Sequence variants of a minibinder against a PLAT domain-containing protein

The target is a PLAT domain-containing protein from Gemmatimonadaceae.

Target sequence, possibly a single domain of the protein: MLLAGCAKPDFTEAVTPEVATSLALLSQQRGDTVSLDITLGGGAPAALGSFTGEVVQPASWRFVQCDAQQPQALLACKAHDSTVRVAAAWAGGTHAGALVRLTYVRAGTALPSDVWTMSVSEAHSVRGQSLADSLQVRAQSVAGVVR

Starting binder sequence: GVDLRIEEDPEDPDYVYIILYREEDGEILEKFRQRKKNINLDQFRHFFRFVLENVLEEDEEYTEEDLEEDLEKAMEKLERYMEKLRRQ

The two are predicted to dock like this:
């Protein structure tokens, strides 16, 4: 419809679908190992530059290591009891997909349903702006295969 | 306390090592290789605080006042280094 190119008051670039920027846990189990990916989703320009969070693990799994999944990362992980604190930053920003992988190995009798949970205490854009108002965090994941 | 040092990579002038260490014994807490153009002060501030909070939790003699002082000192050193880079 419109093409009245001179009338500009109501133009709409607003046809872009609203897909909120999100952080979610996605897990994949292979034998006695679980890979848990803290994963960035969303279709809007996600300028996520950094986050700090915690991941709580089930008792039957033991944390082994964390690895950045996108280049040029600053990454630190600290395990204490059943929790791993994670801080990560990317000076050039991030793109959708896995950001950080946490690796766990079986440490006890498996329960019928193992659940990891995540909380995010801080998240900022590459420019240092807090993303608290715009970032969706899916704080729970259950073990499962991610293709 | 904890201090920051920055060492240029002798093999690649586009890169530096950003190192947080304990002054008392020289123990390296974290060491990062970064492109000079990728240094982002706000991101490093959050990351340094994370590292210093781990020291606060593990060292009974390290206090919140020590953390705030070390954080500001580290950030001042990084800011001065980045200003030198801009003037080259």

All structures and all effects of substitutions described here come from computer predictions rather than measurements.

1. Is Phe50Leu in the binder predicted to be deleterious to binding? Yes, severely. In the starting sequence, our initial working design, Phe50 projects from the first helix onto the target's Thr52, Ala76, Arg85, Val86 and Ala87. With leucine there, the binder cannot be placed reliably. Leucine is still hydrophobic, but it probably cannot cover these strands as a broad, flat ring does. Phe50 stays.

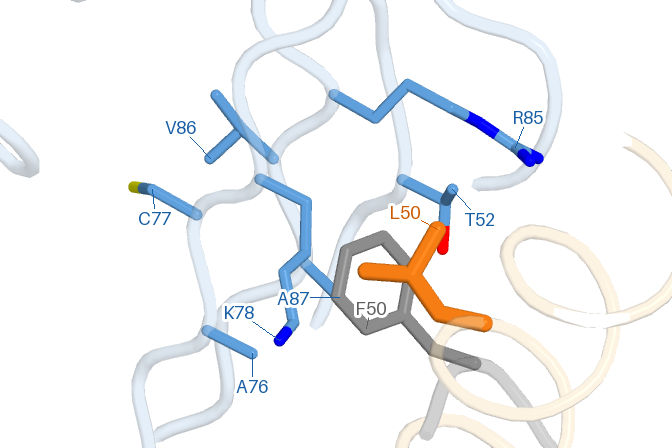
Phe50Leu, with the old side chain in gray, the new one in orange, and target residues including Thr52, Ala76 and Arg85 in blue. Dashes in these pictures mark polar contacts in a single prediction; the description keeps to bonds found in a majority of the models.

2. Does Glu30Leu + Asn40Gly improve predicted binding? No, it is a large regression and is dropped. The binder's Glu30, on its third strand, only grazes target Ala76, while its loop residue Asn40 hydrogen-bonds to the backbone of target Val126. Glycine gives up that side chain and may loosen the loop, but the candidate has no dependable pose, and either substitution could be responsible.

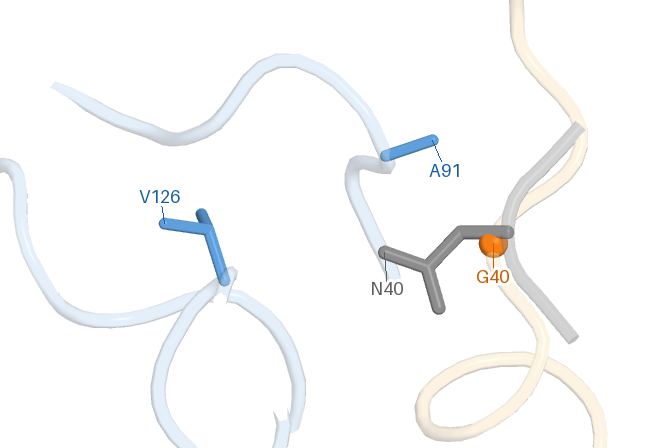
Asn40Gly beside the target's Ala91 and Val126.

3. True or false: Phe32Ala + Gln34Phe is predicted to bind less tightly than the working design. True, and it is set aside. Both original residues lie on the binder's third strand and rest against target Leu74. The new ring at 34 may fail to replace the one removed at 32, although the modelled complex is too uncertain to show this.

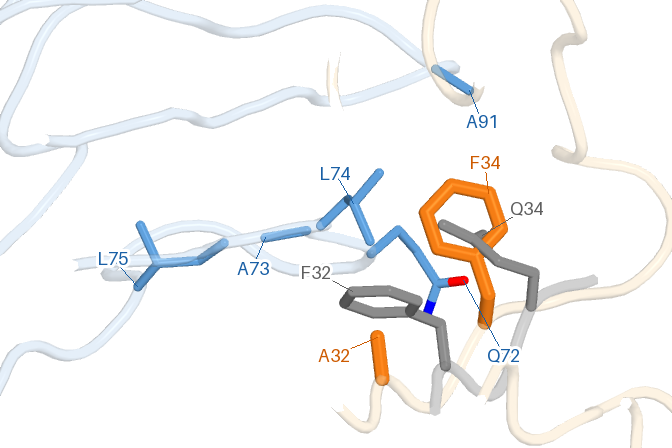
Phe32Ala + Gln34Phe near the target's Gln72, Leu74 and Ala91.

4. Does Glu24Ser + Lys37Gly hurt predicted binding? No, it helps, and this candidate becomes the working design. Both positions are in binder loops, with no consistent target contact before or after, so the contacts do not explain the gain. Altered loop flexibility or local charge might contribute.

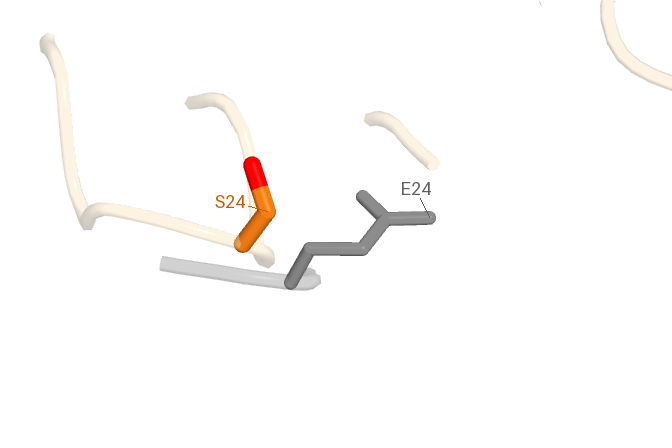
Glu24Ser on the binder, with no target residue near enough to show.

5. Is Gln43Phe + Phe50Trp predicted to strengthen or weaken binding? To weaken it greatly, so neither is kept. On the binder's first helix, Gln43 hydrogen-bonds to the target backbone at Gly49, Trp90 and Ala91; phenylalanine merely lies against target Ser50 and Ala89. Trp50 extends the old ring's footprint to target Cys77 and Lys78, and binder Glu57 gains a salt bridge to target Arg85. The lost hydrogen bonds may outweigh these additions, or tryptophan may itself fit poorly.

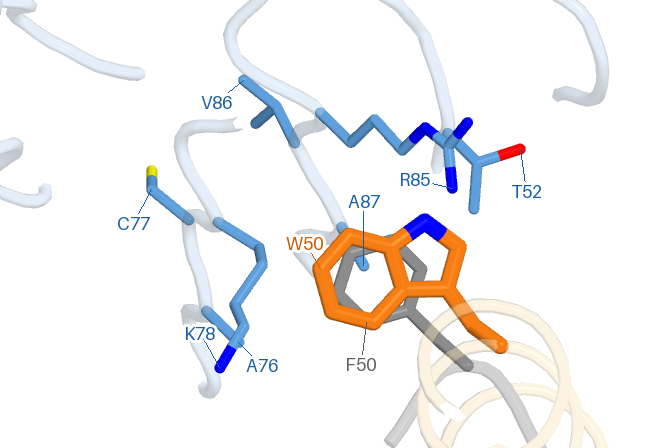
Phe50Trp among target residues including Ala76, Cys77, Lys78 and Arg85.

6. How does Glu30Trp alter the way the binder recognises the target? Predicted recognition worsens, and Glu30 stays. The glutamate only brushes target Leu75 and Ala76, whereas tryptophan leans on target Leu74 and hydrogen-bonds to the Leu75 backbone. Binder Phe32 also picks up target Ala73. These added contacts leave the decline unexplained: a busier interface need not be a better one.

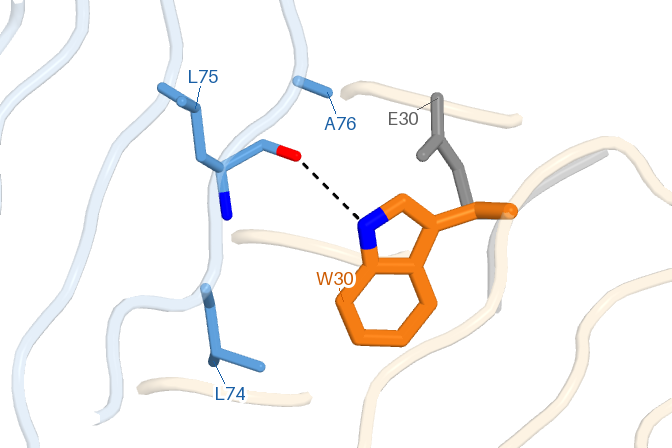
Glu30Trp alongside the target's Leu74, Leu75 and Ala76.

7. Is Glu30Val + Asn40Tyr deleterious to modelled binding? Yes, strongly, and it is discarded. In the working design, strand residue Glu30 lightly touches target Leu75 and Ala76, and loop residue Asn40 now just skims target Ala91 and Val126. No convincing pose emerges for the candidate. Tyrosine may be too bulky here, but its effect cannot be separated from valine's.

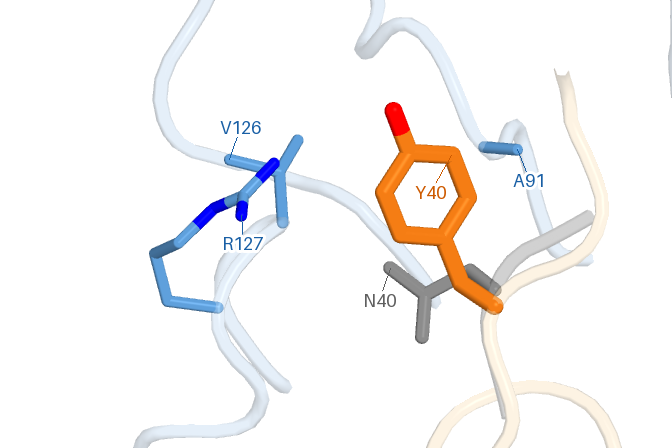
Asn40Tyr near the target's Ala91, Val126 and Arg127.

8. Does Gln34Phe + Phe50Met represent a predicted improvement? No, a steep regression, so the working design stands. Binder Gln34 makes only glancing contact with target Gln72 and Leu74, while Phe50 covers the target patch around Ala76 and Ala87. The candidate's placement is uncertain. Trading a rigid ring for flexible methionine is a plausible cause, though Gln34Phe may share the blame.

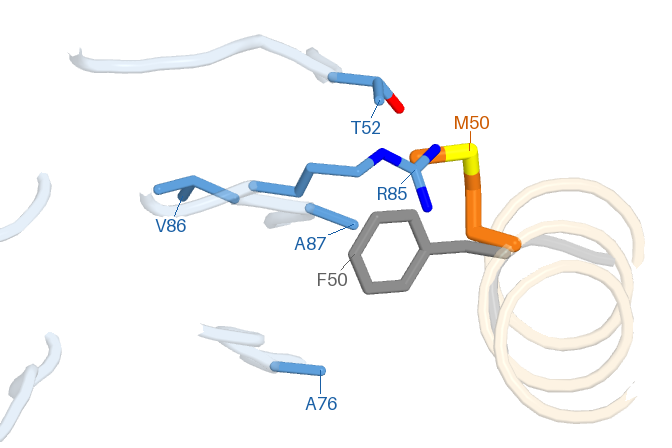
Phe50Met, superimposed on the working design's pose, with target Thr52, Ala76, Arg85, Val86 and Ala87.

9. True or false: Phe32Leu + Phe44Lys is expected to loosen binding. True, by a wide margin, and both phenylalanines stay. Phe32 on the binder's third strand and Phe44 on its first helix converge on target Leu74. Shrinking one and giving the other a charge probably spoils this hydrophobic cluster, and the candidate finds no well-defined position on the target.

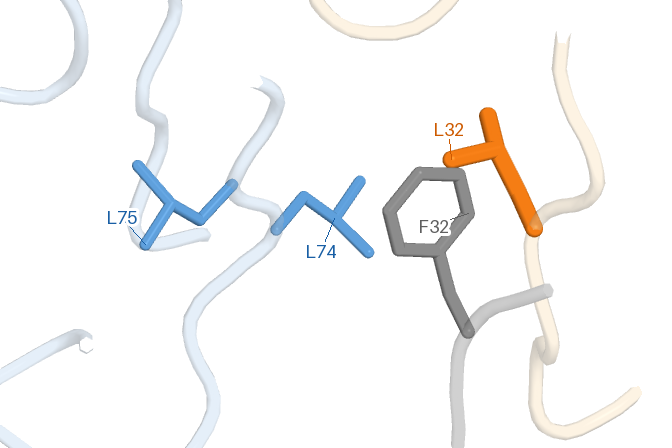
Phe32Leu next to the target's Leu74 and Leu75.

10. Does His46Leu hurt computed binding? No, it helps, and it joins the working design. On the binder's first helix, His46 is only just in contact with target Glu122. Leucine lightly meets target Ser50, Thr52, Ala87 and Glu122, while binder Phe50 loses its packing against Thr52. Leucine may fit this space more comfortably than the histidine ring, though such faint contacts are thin evidence.

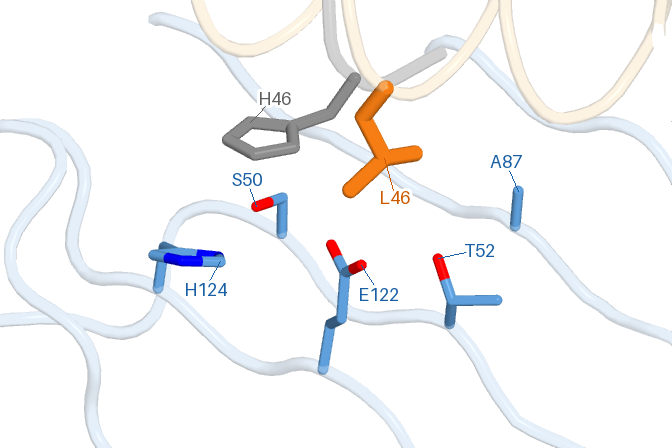
His46Leu facing the target's Ser50, Thr52, Ala87, Glu122 and His124.

11. Is Phe50Asn predicted to strengthen or weaken binding? To weaken it sharply, so it is rejected. The binder's ring now spans target Ala76, Cys77, Lys78, Arg85, Val86 and Ala87, of which asparagine retains only Ala87. A new salt bridge from binder Glu57 to target Arg85 does not compensate. A small polar side chain seems a poor match for this broad packing surface.

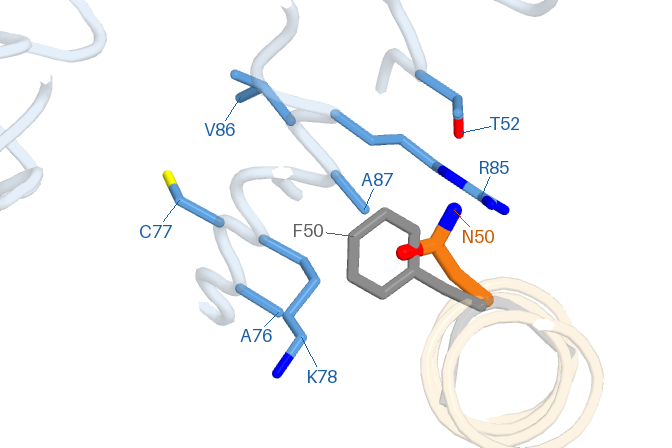
Phe50Asn with target residues including Ala76, Lys78, Arg85 and Ala87.

12. How does Leu46Gln + Lys84Leu alter recognition of the target? Predicted recognition is about the same, and the pair is not carried forward. Gln46 replaces leucine's light contacts with hydrogen bonds to target Ser50 and Thr52, and binder Phe50 regains Thr52. Position 84, on the binder's second helix, has no lasting target contact either way. The new bonds may only repay the cost of stripping water from the polar groups.

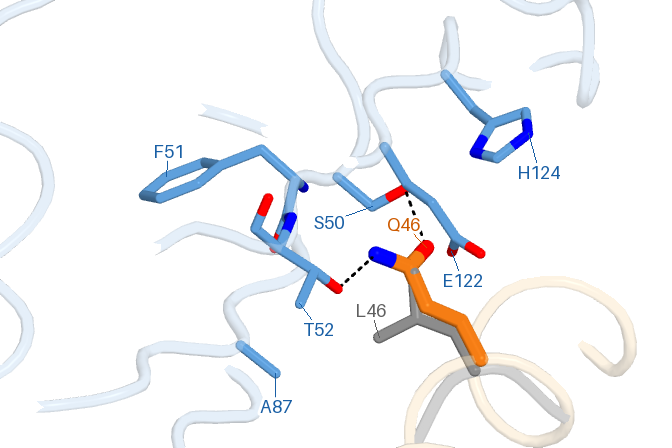
Leu46Gln near target residues including Ser50, Thr52 and Glu122.

13. Is Glu27Thr + Gln43Met predicted to be deleterious? Yes, and neither is adopted. Binder loop position 27 has no stable target contact in either form. Met43 lies against target Gly49, Ala89, Trp90 and Ala91, the same neighbours as glutamine, but lacks the amide that bonded to their backbone. This suggests that filling the space is only part of Gln43's contribution.

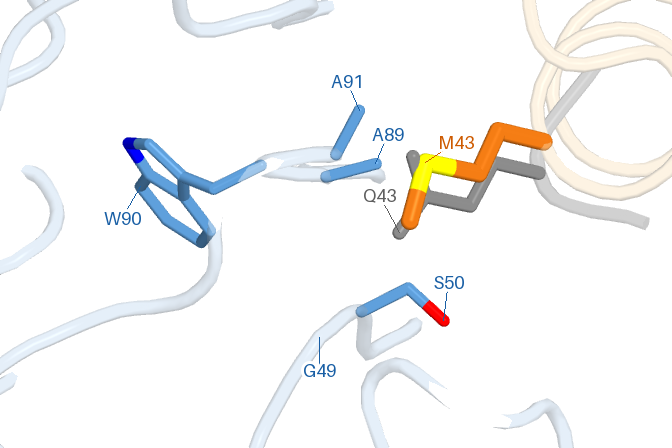
Gln43Met beside the target's Gly49, Ser50, Ala89, Trp90 and Ala91.

14. Does Asn40Glu + Glu53Asp improve binding? No, predicted binding is neither better nor worse, and the working design is unchanged. Binder position 40 trades its hydrogen bond to the target's Val126 backbone for packing against Ala91. On the first helix, the shorter Asp53 scarcely reaches target Arg85, losing a salt bridge, while binder Leu46 settles onto target Ala87. The lost polar contacts may be minor, or the new packing may offset them.

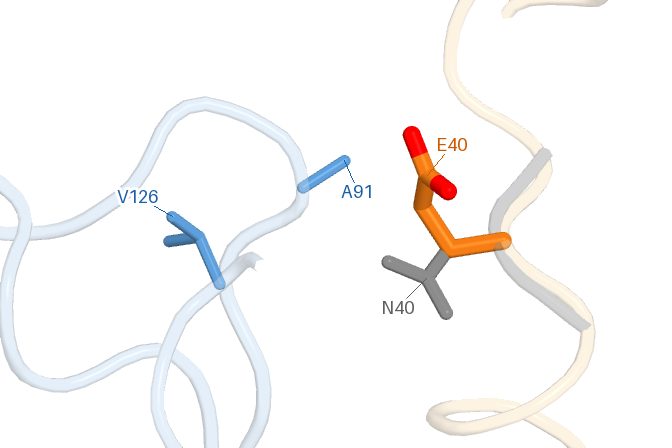
Asn40Glu with the target's Ala91 and Val126.

15. True or false: Gln43Val + Asn54Tyr binds less tightly in the prediction. True, much less, and it goes no further. Val43 keeps contact with target Ala89 but loses the backbone hydrogen bonds. Further along the helix, Tyr54 still rests on target Lys78 but lacks asparagine's bond to target Arg85. Lys78 also switches its salt bridge from binder Glu58 to Glu30 and bonds to the backbone of binder Leu29. This rearrangement apparently cannot make up for the losses.

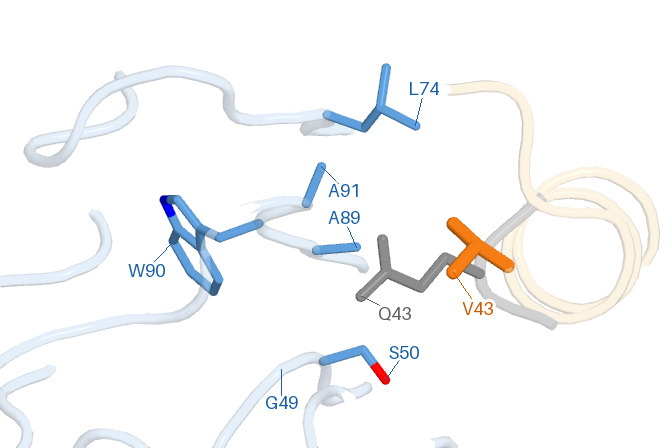
Gln43Val among target residues including Gly49, Ala89, Trp90 and Ala91.

16. Does Phe44Ile + Phe50Ile hurt predicted binding? Yes, badly, so both rings are retained. From the binder's first helix, Phe44 covers target Leu74 and Phe50 covers the target strands around Ala76 and Val86. The candidate yields no trustworthy complex. Isoleucine offers less surface, and its branch near the backbone can be awkward in a helix; either drawback could matter at either position.

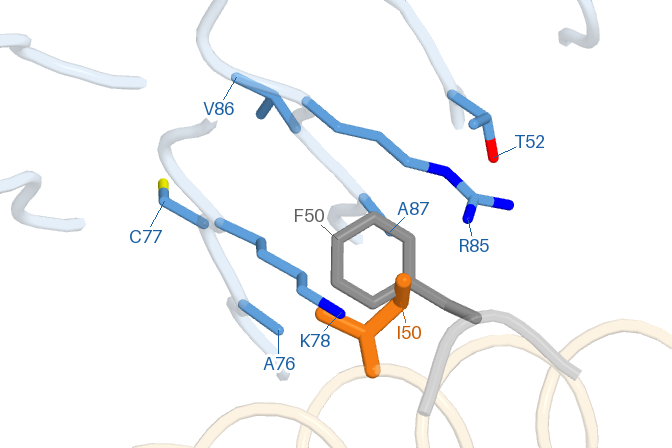
Phe50Ile facing target residues including Ala76, Arg85, Val86 and Ala87.

17. Is Glu60Pro predicted to strengthen or weaken binding? Neither; predicted binding stays about the same, and the candidate is not adopted. This binder loop position makes no persistent target contact as glutamate or as proline. Proline restricts the backbone, which the loop appears to tolerate without benefit.

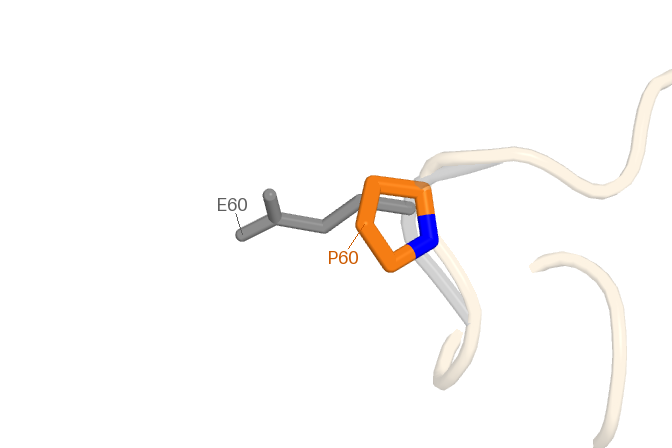
Glu60Pro on the binder, with no target residue close enough to appear.

18. How does Phe47Leu + Glu60Pro alter recognition of the target? Predicted recognition improves greatly, and both enter the working design. On the first helix, Phe47 contacts target Leu74 to Ala76 and Ala87 to Ala89; leucine keeps just Leu74 and Ala87. However, binder Glu30 now packs against target Ala76, and binder Leu46 against target Phe51 and Glu122. Pro60 still has no steady contact and was neutral alone, so Phe47Leu probably drives the gain, perhaps by letting its neighbours sit closer.

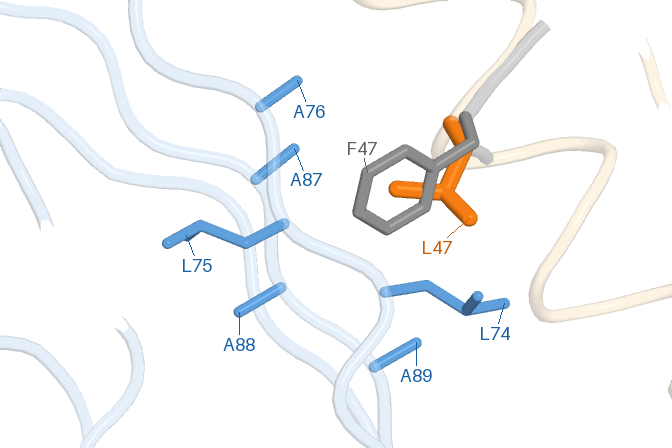
Phe47Leu with the target's Leu74 to Ala76 and Ala87 to Ala89.

Candidate 18 is the best design overall, carrying Glu24Ser + Lys37Gly + His46Leu + Phe47Leu + Glu60Pro. It ranks far above the start, and its interface is predicted with confidence.

Final binder sequence: GVDLRIEEDPEDPDYVYIILYRESDGEILEKFRQRKGNINLDQFRLLFRFVLENVLEEDPEYTEEDLEEDLEKAMEKLERYMEKLRRQ

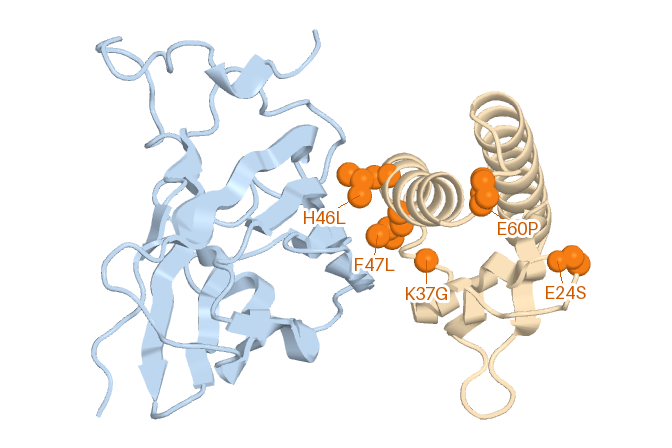
The whole final complex, with the target in pale blue, the binder in pale orange and the side chains that differ from the start as orange spheres.

The predictions favor a binder that lays a helix across this target's strands, with side chains sized to each patch. Binder position 50 does best as phenylalanine, spread over target Ala76 to Lys78 and Arg85 to Ala87. Position 47 does better with the smaller leucine, which joins binder Phe32 and Phe44 around target Leu74. At binder position 43 the predictions favor glutamine, whose amide bonds to the target backbone at Gly49 and Trp90. At 46, leucine outperforms histidine, and glutamine appears acceptable too.

Polar binder residues complete the modelled interface: Glu53, Asn54 and Glu58 engage the target's basic Arg85 and Lys78, Glu57 meets target His80, and Asn40 bonds to target Val126. There is some latitude here, since Asn40Glu + Glu53Asp is tolerated. The predictions argue against replacing the binder's Phe50 or Gln43, stripping the aromatic cover from target Leu74, or putting tryptophan at binder position 30, even when a change adds contacts.